Interviewer: The target is oxidized purine nucleoside triphosphate hydrolase from Sulfolobus: MYTCITLVLNKDKILMIYKKRGLGRGLFSFPGGKVEHGENGKECAIRELKEETMLIAKEVECAGKILFKVDGEDAETMEVYIVRKFEGIPMETDEAIPIWVNIDEIPYDKMWEDDKHWVPLVIEGRKIECEFYFSNNWEKFDGGSCIFK

The starting antibody Fv, numbered sequentially along each chain, is: VH: DVQLQESGPSLVKPSQTLSLTCSVTGDSISEGYWSWIRKFPGNRLEYMGYVKPRGSPKYNPSLKSRISITRDTSKNQYYLDLNSVTTEDTATYYCANLLGDYWGQGTLVTVSA VL: DIVLTQSPATLSVTPGNSVSLSCRASQSVQAMVHWYQQKSHESPRLLIKAVSSRNSGIPSRFSGSGSGTDFTLSINSVETEDFGMYFCQQFKSSTDTFGGGTKLEIK

Folding the sequences together gives this model.
Amino acid sequence: MYTCITLVLNKDKILMIYKKRGLGRGLFSFPGGKVEHGENGKECAIRELKEETMLIAKEVECAGKILFKVDGEDAETMEVYIVRKFEGIPMETDEAIPIWVNIDEIPYDKMWEDDKHWVPLVIEGRKIECEFYFSNNWEKFDGGSCIFK
Amino acid sequence: DVQLQESGPSLVKPSQTLSLTCSVTGDSISEGYWSWIRKFPGNRLEYMGYVKPRGSPKYNPSLKSRISITRDTSKNQYYLDLNSVTTEDTATYYCANLLGDYWGQGTLVTVSA
Amino acid sequence: DIVLTQSPATLSVTPGNSVSLSCRASQSVQAMVHWYQQKSHESPRLLIKAVSSRNSGIPSRFSGSGSGTDFTLSINSVETEDFGMYFCQQFKSSTDTFGGGTKLEIK
Repeated sequence: MYTCITLVLNKDKILMIYKKRGLGRGLFSFPGGKVEHGENGKECAIRELKEETMLIAKEVECAGKILFKVDGEDAETMEVYIVRKFEGIPMETDEAIPIWVNIDEIPYDKMWEDDKHWVPLVIEGRKIECEFYFSNNWEKFDGGSCIFK
Repeated sequence: DVQLQESGPSLVKPSQTLSLTCSVTGDSISEGYWSWIRKFPGNRLEYMGYVKPRGSPKYNPSLKSRISITRDTSKNQYYLDLNSVTTEDTATYYCANLLGDYWGQGTLVTVSA
Repeated sequence: DIVLTQSPATLSVTPGNSVSLSCRASQSVQAMVHWYQQKSHESPRLLIKAVSSRNSGIPSRFSGSGSGTDFTLSINSVETEDFGMYFCQQFKSSTDTFGGGTKLEIK
């Protein structure tokens, strides 16, 4: 499965979403979702950002990719994007409440367990290639590693 | 039409384990985050912890090694186990989703000799 | 732990008047505060998400504002069904905490 995720940065703040629906409802995450048929990861990032926050990305940078393995098998490849230039003001949608969060106060305990291992690297401007391991059908996080430049 | 319902004993003796079940209908517990909260006499609310769709549960540090929250996705239920209870654990126990828009009715549990 | 202090502890009001309930955090919680109502013998009811987002089915007379450490729940033209307890909750830290509550009662 292929997915996209977008970190929108504005000075010392990062745009997060507080999810209202679906998997992870009640958590903090970033705009993102599944790559649709006929769409590449960058197109996915632009579409999902608009759908979830109403923002229109002006410049989109690839910041790397993350492979998720579940019970020893490849399960998901997530492409990571950065947006620093955009049009509009984040607005609540049916999917999420966008919240500007201070980069040094990101609520990692209310996020997916892998995020604390890669999000700081991307915020520093690093390009990443990460692998994270889960077992018991996604129920247990077993760690992982990142290579970065 | 998501509904949560607590079930379990209303009376537990000190030093025993308090065990509660939350039954969920109208939503799958495998796709969300599910919490236990308790309300003490005197209207003080305490967040106990939650179970995740991925990764380990999160617990209130004040409950540390006494608490366990688990789930059974085949029954669409999740559970609270609180070990070594004292009379200070007397409270109304609620199950709720993490967002906090769905709550069970609550069940009063009294810890008494 | 982040301590939430709600004031006043009790607020007496005549129906039709407007009120504001205060929640102050011991440190910044940014925009990570929820508001709940709890009436006697009922479960908590989520009113306001993330400072200002009214939950589905909540009347427009309820509104929220604030940021950082100071948060306010406003009720315009209080109705008889609004009497009960009101709690704020922060969800920034690894352990959520609740305020001590404000009792809204008929004057």

Where do they meet?

Designer: The heavy chain faces the target's loop around R25 and the stretches D109–E113 and W138–E139. The light chain covers target Y18, F28 and I97–E105. All structures and outcomes here are computed, with no experiment behind them.

Interviewer: Does heavy-chain S30T/S56Y/L99V undermine the starting template?

Designer: Yes, predicted binding drops sharply. No reliable pose emerges, so the cause is uncertain. Heavy-chain L99 rests against target Y18 and R25, which a shorter valine may struggle to reach. The two serines make little contact.

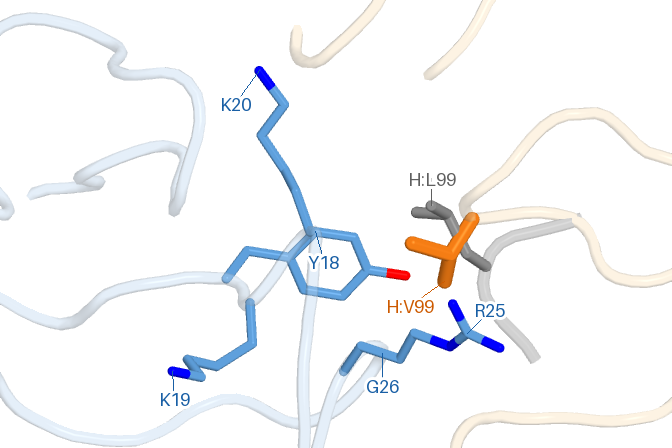
Heavy-chain L99V near target Y18 and R25, with the old side chain gray, the new orange and the target blue. Only one of the repeated predictions is pictured each time, with dashes for its possible hydrogen bonds; only those that persist from model to model count as bonds in the text.

Interviewer: What would you anticipate from heavy-chain E31D/R54I?

Designer: A steep predicted decline, again without a dependable structure. Heavy-chain E31 only grazes the target, but R54 lies against target W112 and W138. Isoleucine lacks arginine's reach and charge, which may matter beside those rings.

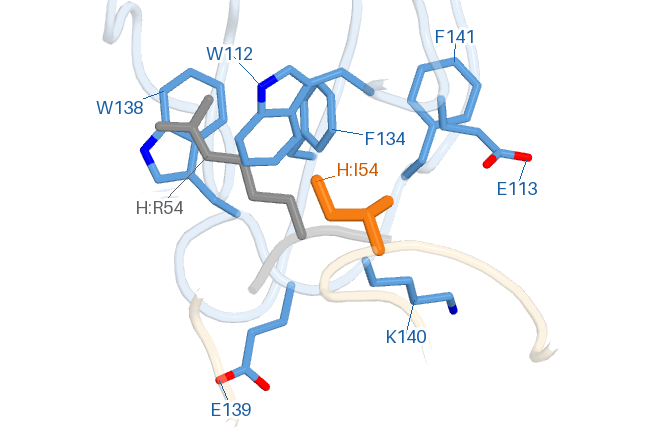
Heavy-chain R54I beside target W112 and W138.

Interviewer: Does binding rise with heavy-chain P53G/K58R?

Designer: No, it is predicted to fall a long way. The new arginine keeps the salt bridge to target D109, so suspicion falls on glycine, which gives up proline's packing against target L23 and W112 and may loosen CDR-H2.

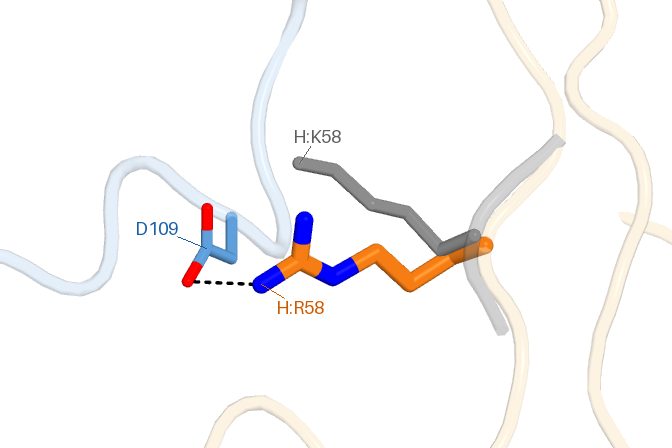
Heavy-chain K58R with target D109.

Interviewer: Is light-chain A31V/F91K/S93D neutral?

Designer: No, it is predicted to be detrimental. Valine gains packing on target I99, and aspartate a backbone hydrogen bond to target K110. But lysine abandons phenylalanine's contacts with target Y18 and F28 and puts positive charge near K110, plausibly outweighing those gains.

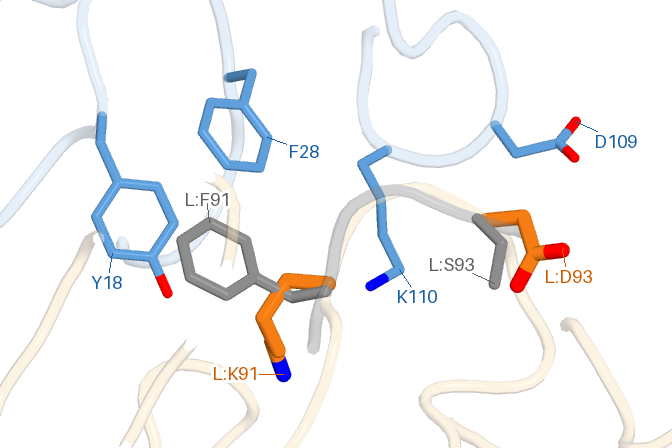
Light-chain F91K/S93D among target Y18, F28, D109 and K110.

Interviewer: Does heavy-chain G55K/Y102P weaken the template?

Designer: Yes, severely in the prediction, and the pose is unresolved. Heavy-chain G55 makes a backbone hydrogen bond with target E139, perhaps in a shape lysine resists. Heavy-chain Y102 has no consistent contact, though proline could distort CDR-H3.

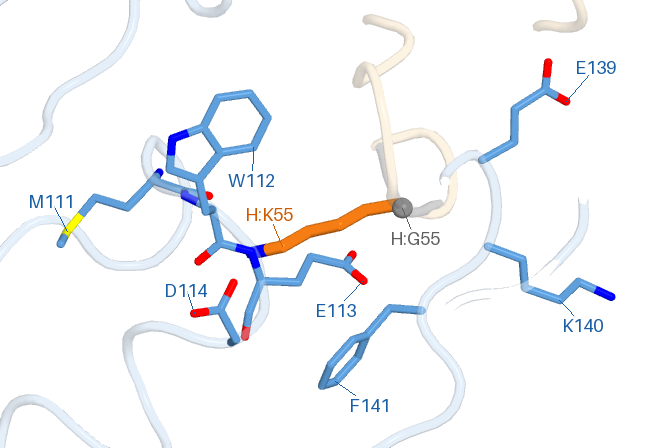
Heavy-chain G55K, laid onto the earlier design's pose, near target E113 and E139.

Interviewer: What do you expect of light-chain M32S/D96A?

Designer: A large predicted decline, with no trustworthy pose. Methionine covers target F28, V101 and P107, while aspartate pairs with target K110. Serine is too small for that cover and alanine is uncharged, so either could be responsible.

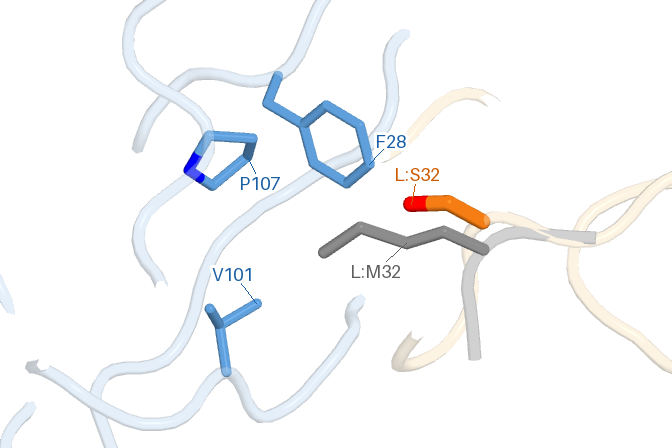
Light-chain M32S, laid onto the earlier design's pose, by target F28, V101 and P107.

Interviewer: Does binding go up for heavy-chain D27Q/S56H with light-chain H34I?

Designer: No, the prediction falls heavily. Glutamine reduces a salt bridge with target R25 to a hydrogen bond, and isoleucine loses the hydrogen bond and packing with target Y18. The new histidine merely brushes the target. Bonds gained elsewhere apparently fail to compensate.

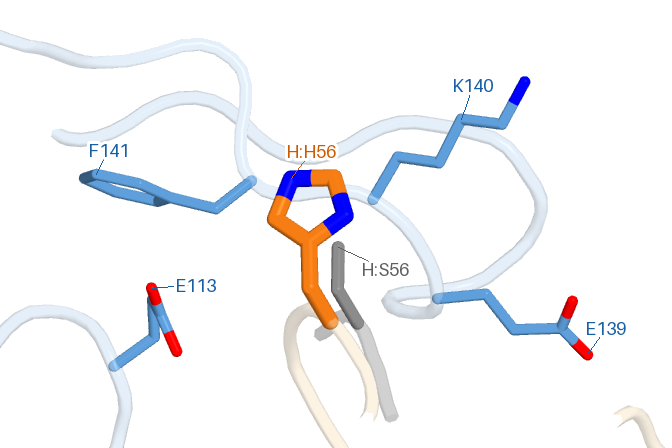
Heavy-chain S56H near target E113, E139, K140 and F141.

Interviewer: Is heavy-chain P53I with light-chain K92L a neutral change?

Designer: No, it is predicted to be beneficial, and this candidate becomes the template. Isoleucine keeps the nonpolar packing on target L23 and W112, while leucine surrenders a salt bridge to target E105. Light-chain K49 and S53 gain packing on target K20 and I97, respectively, but the mutated residues' own contacts don't explain the gain.

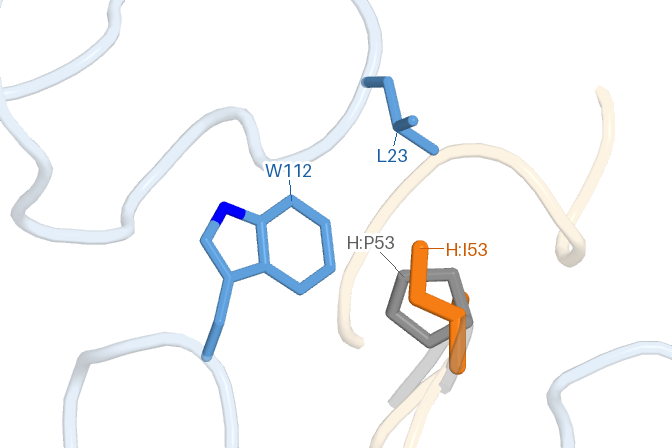
Heavy-chain P53I against target L23 and W112.

Interviewer: Does heavy-chain Y33A/I53P with light-chain Q30Y undo that progress?

Designer: No, it builds on it in the prediction, and all three carry forward. The new tyrosine lies along target V101, N102 and E105, hydrogen bonding to E105. Alanine relinquishes packing on target L27 and W112, which the restored proline now covers. Heavy-chain E31 gains a salt bridge to target R25, and heavy-chain K52 reaches target L27 and the D109 backbone. Removing a bulky ring may let these loops settle closer.

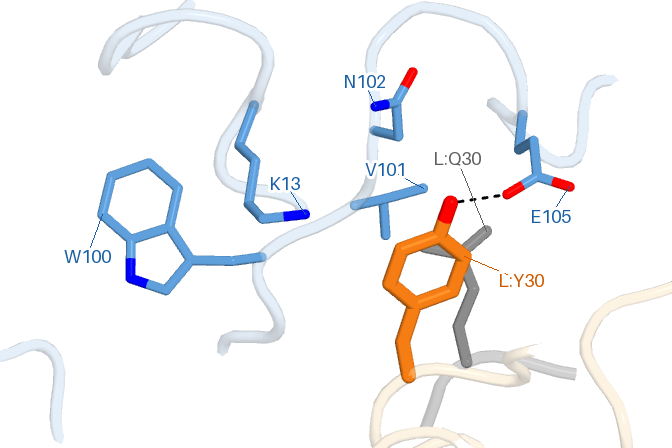
Light-chain Q30Y along target V101, N102 and E105.

Interviewer: What would heavy-chain A33G with light-chain M32F do?

Designer: Essentially nothing to predicted binding, so the template stays. Glycine, like alanine, only skims target R25. Phenylalanine keeps methionine's contacts with target F28 and I99 and adds V101, which light-chain Y30 loses, perhaps an even trade.

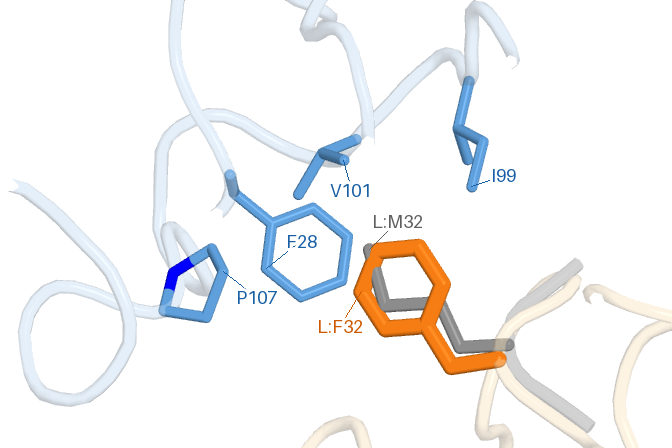
Light-chain M32F by target F28, I99 and V101.

Interviewer: Does heavy-chain D27P/R54N with light-chain Y30L raise binding?

Designer: No, predicted binding plunges. Proline forfeits the salt bridge to target R25. Asparagine leaves target W112 and W138 for F134, and leucine keeps only target V101, with no hydroxyl for E105. Three contact points weaken together, so none can be singled out.

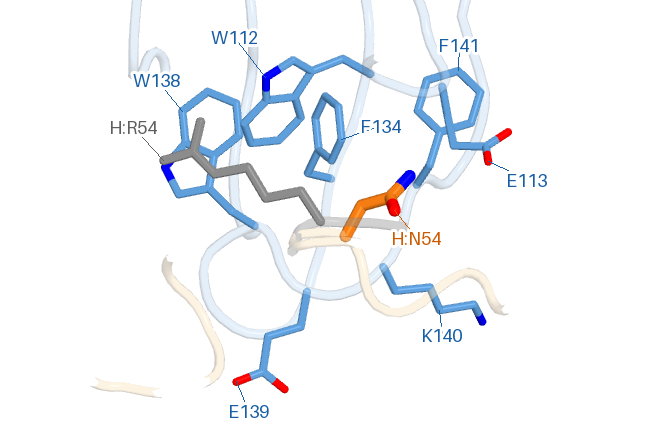
Heavy-chain R54N near target W112, F134 and W138.

Interviewer: Is heavy-chain A33W with light-chain A31W neutral?

Designer: No, it is predicted to be very detrimental. Both rings find packing, the heavy-chain one on target L27, K110 and M111, the light-chain one on target F28, I99, V101 and P107. Yet the pose moves, heavy-chain E31 loses target R25, and heavy-chain K52 loses target L27 and D109. The bulk probably displaces better interactions.

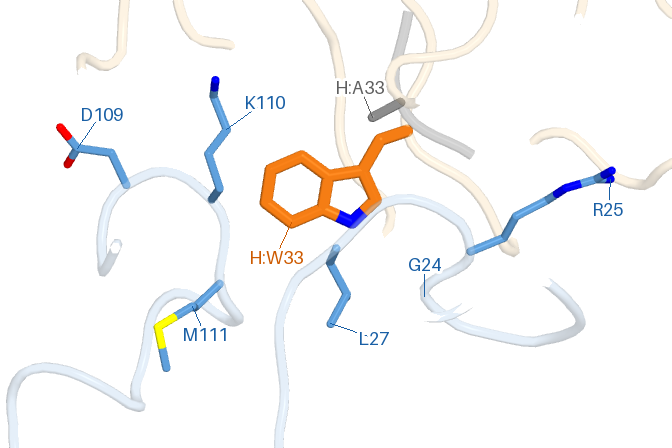
Heavy-chain A33W among target L27, K110 and M111.

Interviewer: Does light-chain Q27R/L92E undermine the template?

Designer: No, it keeps pace in the prediction, and the template is unchanged. Arginine, like glutamine, hardly reaches target E105. Glutamate puts a like charge near E105 without evident net cost, suggesting a tolerant edge.

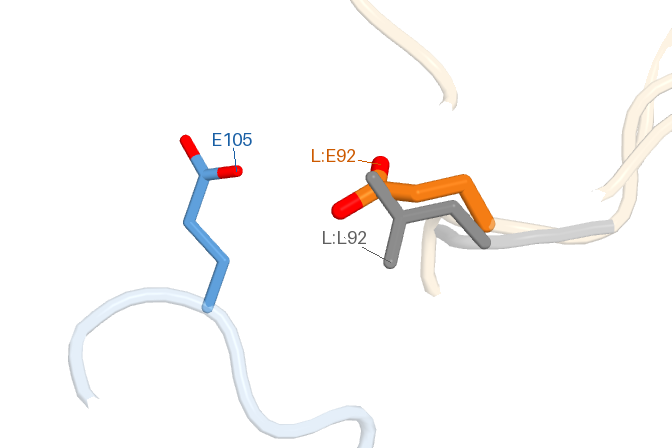
Light-chain L92E near target E105.

Interviewer: What do you anticipate from heavy-chain S30T/L98M?

Designer: A predicted improvement, making this the template. Methionine retains packing on target G26 and adds a backbone hydrogen bond to target Y18, although light-chain H34 loses its own bond there. Threonine just brushes target L23. Heavy-chain E31 and A33 gain backbone bonds with target R25, and light-chain K49 pairs with target E92. Better seating may explain it, though neither mutation is isolated.

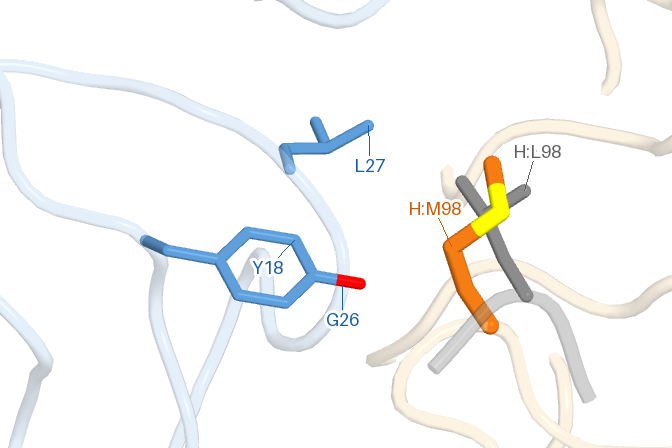
Heavy-chain L98M by target Y18, G26 and L27.

Interviewer: Does binding rise with heavy-chain G32D/L99E and light-chain S53N?

Designer: No, it is predicted to fall steeply. Aspartate forms a salt bridge with target R25, but heavy-chain E31 loses its own, and the backbone bonds from heavy-chain A33 and M98 disappear. Glutamate keeps target Y18 but loses K20, and asparagine trades a hydrogen bond to target E92 for packing. The new charge pair seems to disrupt more than it adds.

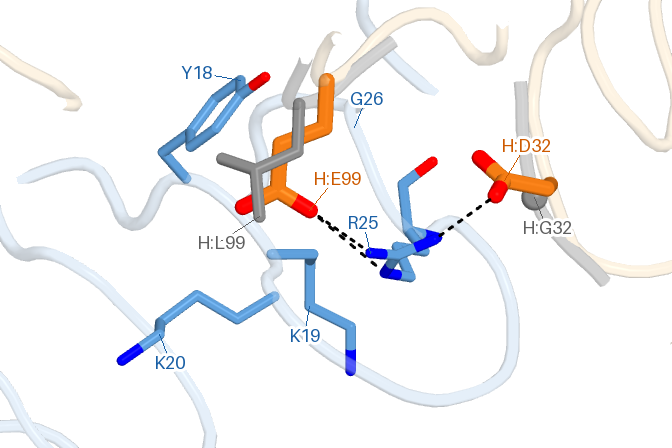
Heavy-chain G32D/L99E near target Y18, K20 and R25.

Interviewer: Is heavy-chain R54N/S56T neutral?

Designer: No, predicted binding suffers. Threonine, like serine, only grazes target E113. Asparagine touches target E139 but loses arginine's salt bridge to E113 and its packing on W112 and W138, the likelier cause.

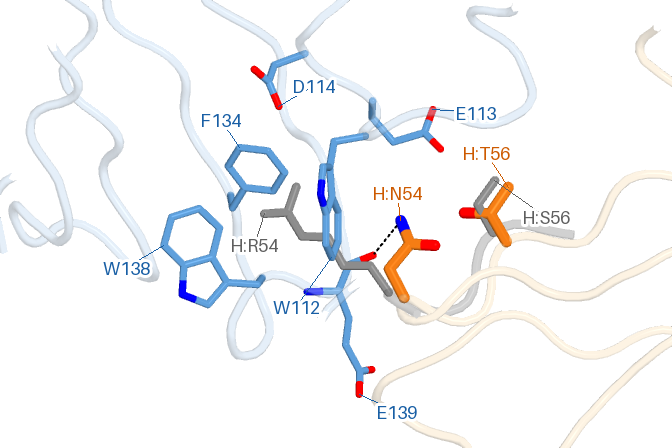
Heavy-chain R54N/S56T near target W112, E113, W138 and E139.

Interviewer: Which design comes out best?

Designer: The one carrying heavy-chain S30T/Y33A/L98M and light-chain Q30Y/K92L, with a confidently modelled interface and predicted binding far better than at the start: VH: DVQLQESGPSLVKPSQTLSLTCSVTGDSITEGAWSWIRKFPGNRLEYMGYVKPRGSPKYNPSLKSRISITRDTSKNQYYLDLNSVTTEDTATYYCANMLGDYWGQGTLVTVSA VL: DIVLTQSPATLSVTPGNSVSLSCRASQSVYAMVHWYQQKSHESPRLLIKAVSSRNSGIPSRFSGSGSGTDFTLSINSVETEDFGMYFCQQFLSSTDTFGGGTKLEIK

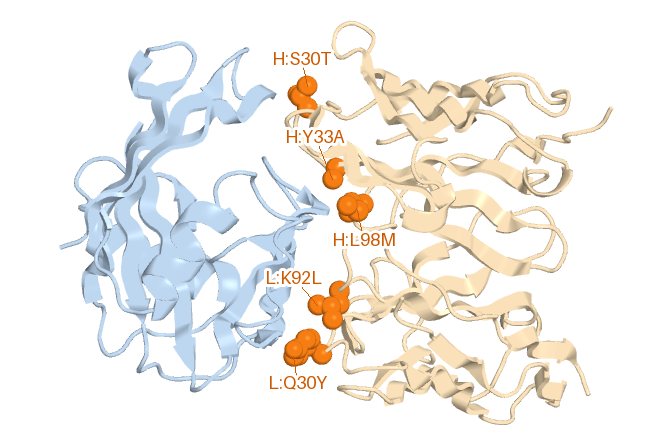
The final complex, target pale blue and binder pale orange, with side chains that differ from the start as orange spheres.

Interviewer: So what does this target want?

Designer: The predictions favor acidic heavy-chain D27 and E31 around target R25, small residues at heavy-chain 32 and 33, and M98 and L99 beside target Y18. In CDR-H2, they favor proline or isoleucine at 53, arginine at 54 against the target's tryptophans, and glycine at 55. Heavy-chain K52, K58 and R71 pair with target E113, D109 and E139, respectively.

On the light chain, they favor tyrosine at 30, a sizeable hydrophobic residue at 32, phenylalanine at 91 against target Y18 and F28, and aspartate at 96 for target K110. Light-chain 92 appears tolerant.

They argue against shortening heavy-chain R54, putting charge at heavy-chain 99 or light-chain 91, and adding bulk that shifts the pose. Since the mutations come in groups, each single-position preference remains an inference.